Side-chain substitutions in a minibinder to a Ferrimonas tungstate transport protein

The target was the ATP-binding protein of the tungstate transport system from Ferrimonas.

Target sequence: MLLTATALEKRFEDRLLFRIPQLSVSAGEAIWLKGKNGTGKTTLLKTLSGLIKPSRGQVRLGDNKVELGQIVYLHQSPYLFDRTVIENLRFGLKHRRLTSVAKEERVRKALQLAHLEHLQDRPAQVLSGGERQRLALARAWVLDPQFLLLDEPTANLDPESIELITQMVIELNAQGCGVVLVSHQHTELTALCRQVWTLQDQQLHQPHQQDQCA

Starting design, a 91-residue minibinder: MEYRVTAKKKDGKVYIFVYDEDDEFLFAIKLYRDKNGEPFVRLYAPDDVESDTPADDEEFENFNEPLVYAAIDRFGIKLDDEDVDDTEEYI

The site centred on a target loop carrying Tyr79, Leu80, Phe81, Asp82 and Arg83, flanked by helices bearing Phe91, Lys94 and Arg132. In the starting design, the binder's fourth strand paired with the backbone of this loop, while its two helices lay against the site's aromatic rings. All structures and outcomes were computed rather than measured, with effects on binding inferred from predicted complexes. Each candidate was made from and compared with the current lead, initially the starting design.

1. D56Y, E65V and A70M were introduced together. Binder Asp56 had grazed target Arg83, Glu65 had rested on target Phe91 and Gly92, and Ala70 on target Leu68. Predicted binding was greatly reduced. The candidate could not be placed reliably on the target, so its contacts were uncertain and no single substitution could be blamed.

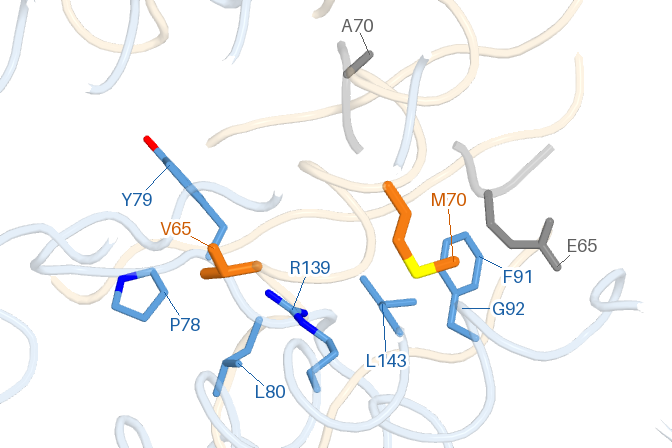
E65V and A70M overlaid on the earlier pose near target Tyr79, Phe91 and Gly92, with old side chains gray, new ones orange and target residues blue. These views use one predicted model apiece and draw its polar contacts as dashes; the discussion ignores those that don't recur across predictions.

2. F63W, E65P and R74Y replaced binder residues that touched target Phe91, the Phe91–Gly92 pair and Leu51, respectively. The set left predicted binding essentially unchanged. Binder Trp63 added contacts with target Lys94 and His95, and Pro65 kept the glutamate's packing, but Tyr74 only brushed target Leu51. Binder Phe40 and Phe60 also lost some packing, so gains and losses may have cancelled.

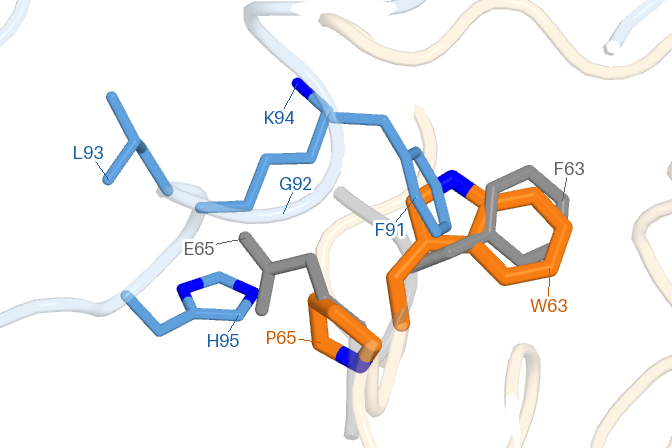
E65P and F63W beside target Phe91, Lys94 and His95.

3. This candidate combined P39W, V41M and Y69W. Binder Pro39 had contacted target Tyr79 and Arg132, Val41 had paired with the target loop beside its rings, and Tyr69 had met target Phe81, Phe91 and Arg139. Predicted binding stayed about the same. All three larger residues kept the same partners, suggesting that extra bulk was accommodated but added little.

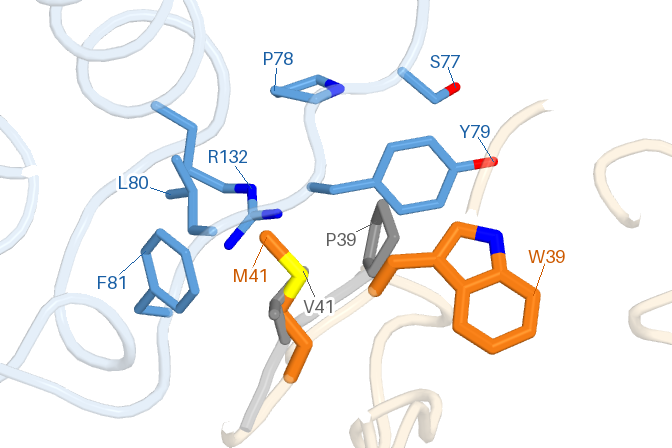
V41M and P39W with target Tyr79, Phe81 and Arg132.

4. P54Q altered a binder loop residue with no persistent target contact. No clear change in predicted binding followed. The glutamine formed a hydrogen bond to the backbone of target Asp82, which may have done little more than replace a bond to water.

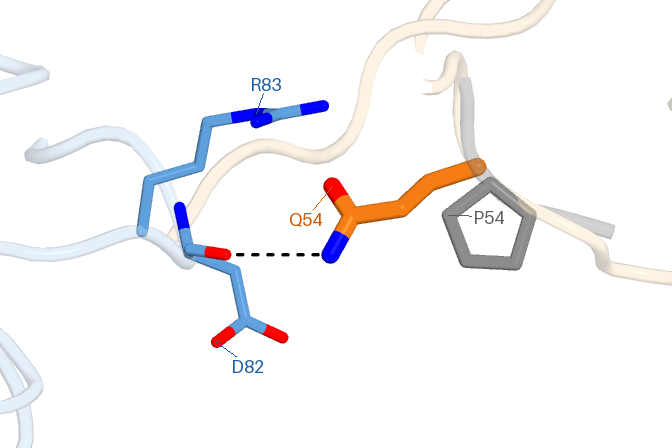
P54Q near target Asp82 and Arg83.

5. F60Y added a hydroxyl to a ring in the binder's first helix that lay against target Phe81, Arg83, Glu87 and Phe91. Predicted binding was effectively unchanged. The tyrosine retained that packing and hydrogen-bonded to the backbone of target Glu87, apparently without net benefit.

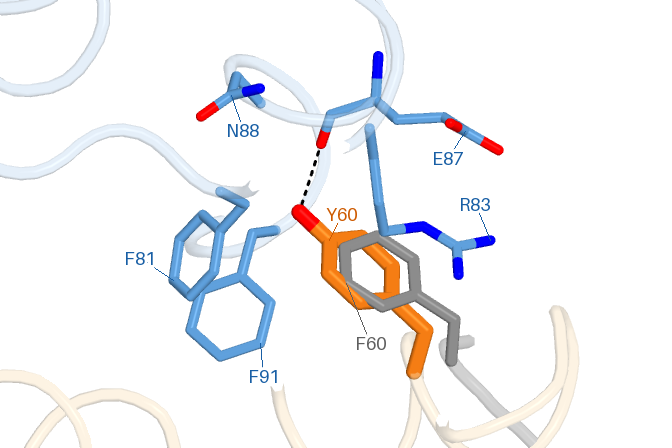
F60Y among target Phe81, Arg83, Glu87 and Phe91.

6. P39N, P66D and G76L were made together. On the pairing strand, binder Pro39 had touched target Tyr79 and Arg132. In the second helix, Pro66 had met target Leu68, and the Gly76 backbone had hydrogen-bonded to target Tyr79. Predicted binding improved, and this candidate became the current lead, carrying all three substitutions forward. Binder Asn39 added a hydrogen bond to the backbone of target Ser77 and a backbone-to-backbone bond with target Leu80. Binder Leu76 settled against target His75 and Tyr79, while Asp66 still met target Leu68. Replacing proline, which lacks a backbone NH, plausibly extended the strand pairing, and leucine supplied nonpolar surface that glycine could not, but neither effect was isolated.

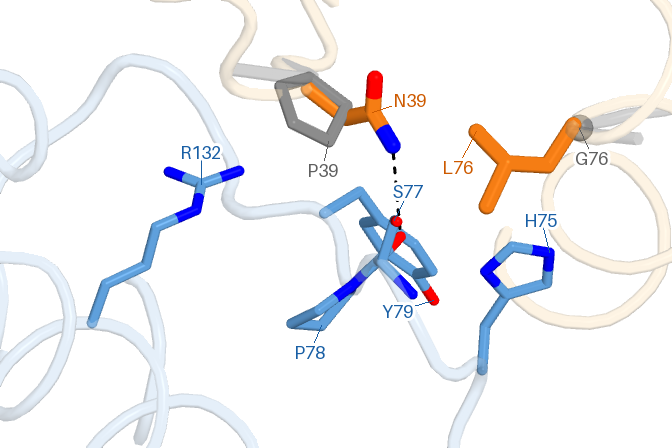
P39N and G76L around target His75, Ser77 and Tyr79.

7. E65P was tested alone. In the current lead, binder Glu65 lay along target Phe91, Gly92, Lys94 and His95, hydrogen-bonding to the histidine. Predicted binding held steady. Proline preserved the packing without the hydrogen bonds, which implied that those bonds were dispensable.

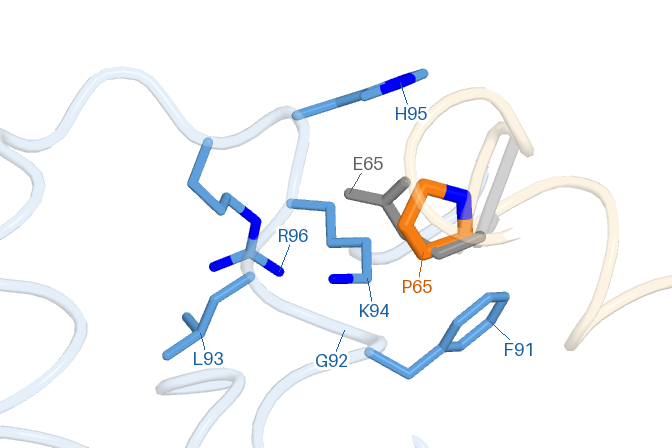
E65P against the target segment from Phe91 to Arg96.

8. R42Y, E65Y and R74M replaced three charged binder residues. Arg42 had formed a salt bridge with target Asp82, Glu65 had lain along the target's Phe91–His95 stretch, and Arg74 had touched and hydrogen-bonded to target Leu51. The result was a large reduction in predicted binding. Binder Tyr42 met target Asp82 without the charge pairing, Tyr65 retained only target Phe91, and Met74 scarcely reached target Leu51. Binder Tyr32 also lost its hydrogen bond to target Asp82. These losses probably acted together, though their shares were unknown.

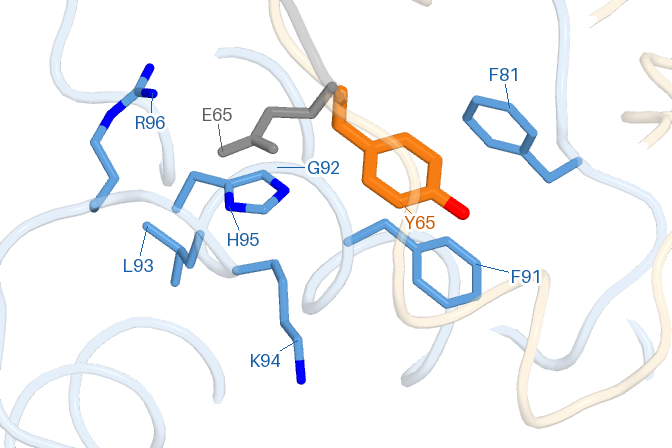
E65Y near target Phe81, Phe91 and His95.

9. The substitutions were V41K, D56H and I72W. Binder Val41 and Ile72 had both rested on target Tyr79 and Phe81, whereas Asp56 only skimmed target Arg83. Predicted binding was sharply reduced. Binder Lys41 kept the strand pairing and ring contacts but brought a positive charge near target Arg139, Trp72 lost target Phe81, and His56 remained peripheral. Since methionine had been tolerated at position 41 in candidate 3, charge in this nonpolar setting was a plausible cause, although the bulky tryptophan could also have contributed.

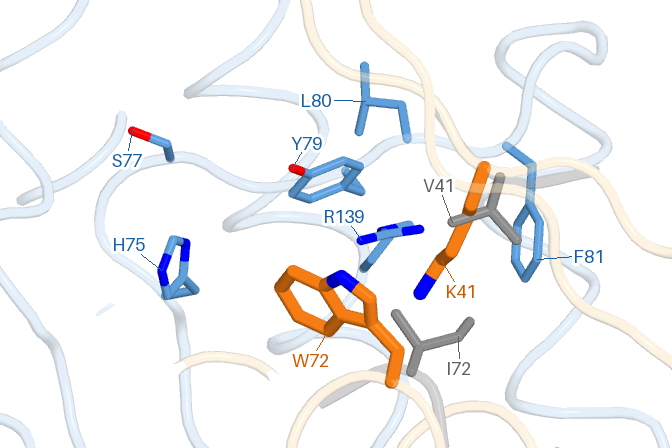
V41K and I72W with target Tyr79, Phe81 and Arg139.

10. D66S removed a charge from a binder residue touching target Leu68. The candidate roughly matched the current lead in predicted binding. Serine made the same contact, so the carboxylate appeared unnecessary.

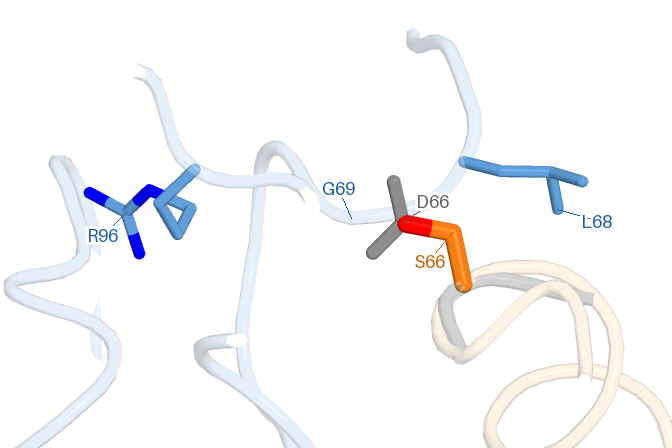
D66S beside target Leu68, Gly69 and Arg96.

11. D57Q neutralised a binder aspartate that formed a salt bridge with target Arg83 but also sat near the like-charged target Glu87. Predicted binding was about the same. Glutamine made only glancing contact with target Arg83, and losing an attraction may have balanced relieving a repulsion.

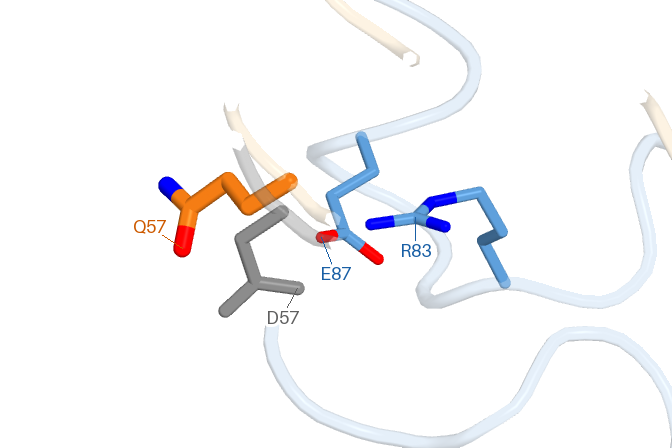
D57Q near target Arg83 and Glu87.

12. Y32Q replaced a tyrosine on the binder's third strand that hydrogen-bonded to target Asp82. This reduced predicted binding. Glutamine made no lasting target contact, probably because it lacked the reach and rigidity with which the ring positioned its hydroxyl.

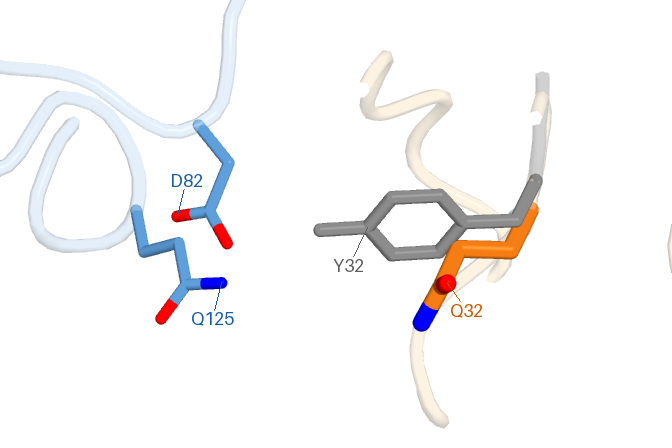
Y32Q with target Asp82 and Gln125.

13. Y32R exchanged the same tyrosine, the partner of target Asp82, for a long, positively charged residue. Predicted binding was reduced. Despite its complementary charge, arginine found no stable partner, and binder Asn39, Phe40 and Ile72 lost some of their contacts. Together with candidate 12, this suggested that a well-placed hydrogen-bond donor mattered more here than opposite charge.

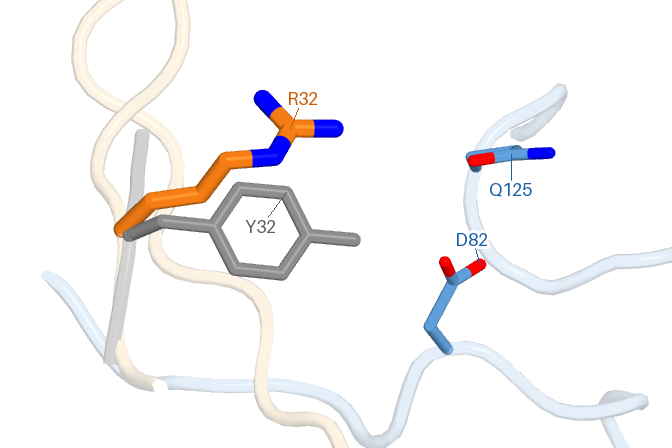
Y32R with target Asp82 and Gln125.

14. F40M changed a ring on the binder's pairing strand that spanned target Leu80, Asp82, Ala124, Gln125 and Arg132. There was little difference in predicted binding. Methionine retained target Leu80, Asp82 and Gln125, and covering those residues was apparently sufficient.

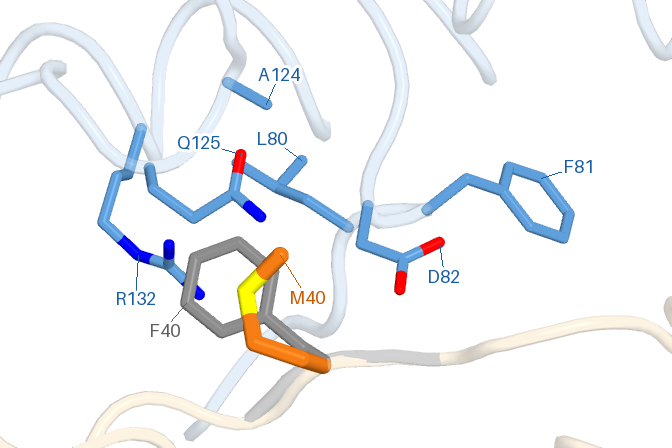
F40M among target Leu80, Asp82, Ala124, Gln125 and Arg132.

15. F60L shrank a binder side chain lying against target Phe81, Arg83, Glu87 and Phe91, at a position whose backbone hydrogen-bonded to target Lys94. Predicted binding was improved, and the substitution was carried forward in the current lead. Leucine only lightly touched target Arg83, Phe91 and Lys94, while binder Glu61 gained a backbone hydrogen bond to target His95. The smaller residue may have let the helix settle differently, but the contacts, which mostly diminished, did not explain the gain.

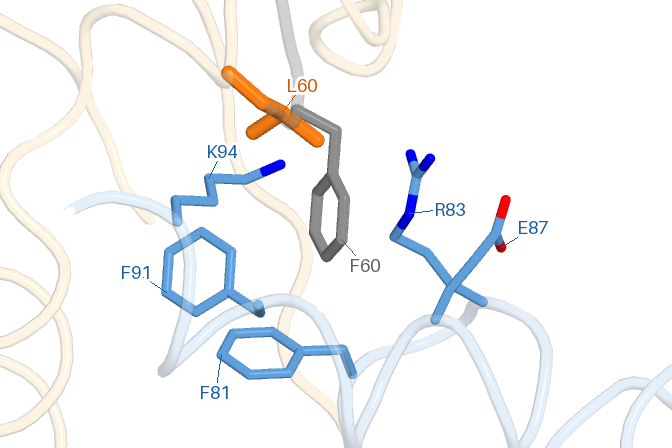
F60L near target Phe81, Arg83, Phe91 and Lys94.

16. E61D shortened a binder residue that made a salt bridge with target Lys94 and a backbone hydrogen bond to target His95. Predicted binding remained much as before. Aspartate kept both interactions, probably because the flexible lysine could reach either acid.

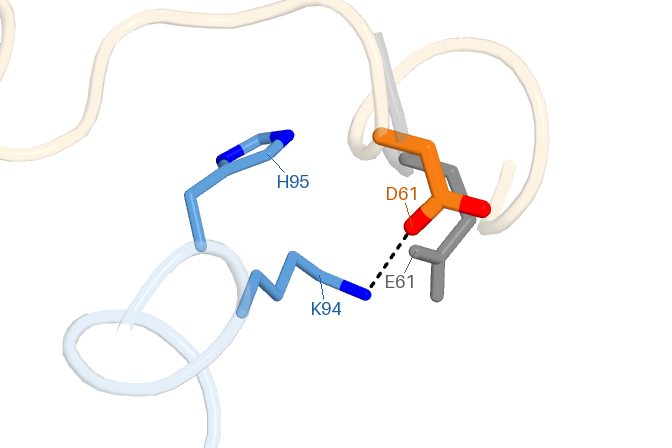
E61D beside target Lys94 and His95.

17. F40M, R42S and E65P were combined. Binder Phe40 had spanned the target from Leu80 and Asp82 across to Arg132, Arg42 had paired with target Asp82, and Glu65 had hydrogen-bonded to target Lys94 and His95. Predicted binding was essentially unchanged. Binder Met40 and Pro65 packed much as they had individually, Ser42 hardly reached target Asp82, and binder Tyr69 gained a hydrogen bond to the backbone of target Gly92. Losing the salt bridge at position 42 therefore seemed unlikely, by itself, to explain candidate 8.

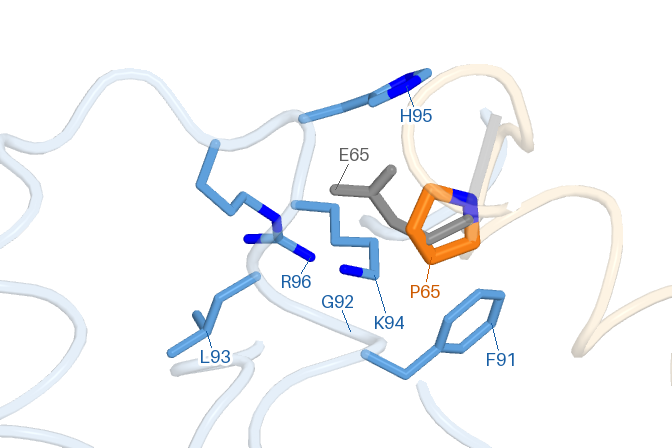
E65P alongside target Phe91, Gly92, Lys94 and His95.

18. D66S, L67Y and I72L all fell in the binder's second helix. Asp66 had touched target Leu68 and Gly69, Leu67 had grazed target Leu68, and Ile72 had rested on target Tyr79 and Phe81. The combination reduced predicted binding. Binder Tyr67 now lay against target Leu68, while binder Ser66 and Ile91 lost that contact, and Leu72 kept both aromatic partners. Because D66S alone had been neutral in an earlier lead, crowding by the tyrosine or altered shape at position 72 seemed likelier causes, but they were not separated.

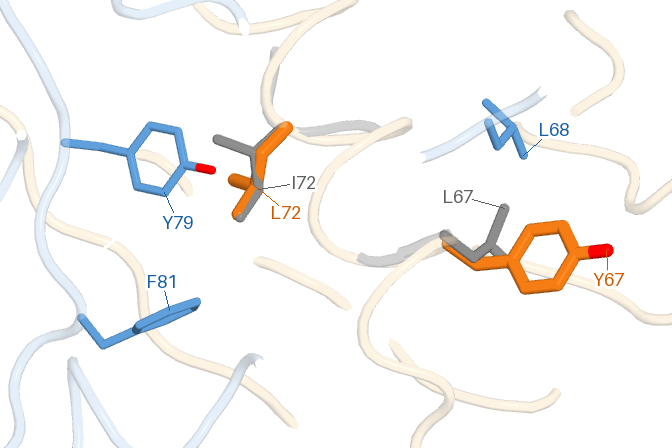
I72L and L67Y with target Leu68, Tyr79 and Phe81.

The best design overall was candidate 15, carrying P39N, F60L, P66D and G76L. Its predicted binding was improved over the starting design, and its interface was modelled with confidence.

Final sequence: MEYRVTAKKKDGKVYIFVYDEDDEFLFAIKLYRDKNGENFVRLYAPDDVESDTPADDEELENFNEDLVYAAIDRFLIKLDDEDVDDTEEYI

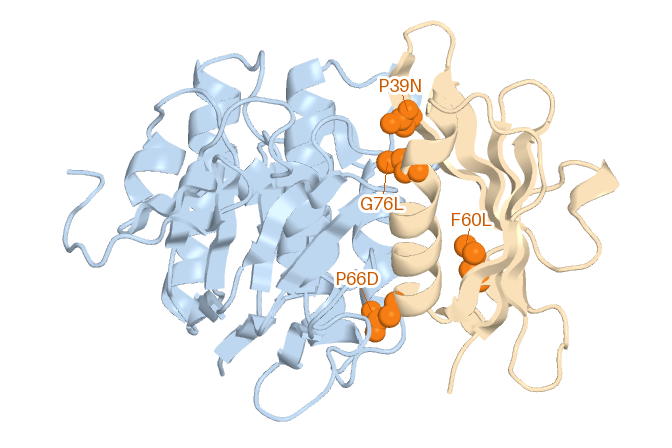
The whole final complex, with the target pale blue, the binder pale orange and side chains that differ from the start as orange spheres.

The predictions favored a binder that paired a strand with the target's Leu80–Asp82 backbone and covered target Tyr79, Phe81 and Phe91 with largely nonpolar side chains. Binder Asn39 and Val41 supplied the pairing, and Val41, Leu43, Val68, Tyr69, Ile72 and Leu76 the cover, although the support for Asn39 and Leu76 came from one joint change. Single substitutions favored tyrosine at binder position 32, directed at target Asp82, and leucine over an aromatic ring at 60. Position 40 accepted phenylalanine or methionine.

Around this core, the modelled interface was more permissive. Either acid served at binder position 61 opposite target Lys94, position 65 accepted glutamate or proline, and the charges at 57 and 66 were dispensable. Extra hydrogen bonds from 54 or 60 brought no predicted gain. The predictions argued against glutamine or arginine at 32. With less certainty, because these came in combinations, they also disfavored a positive charge at 41, valine or tyrosine at 65, tyrosine at 67, and replacing the isoleucine at 72.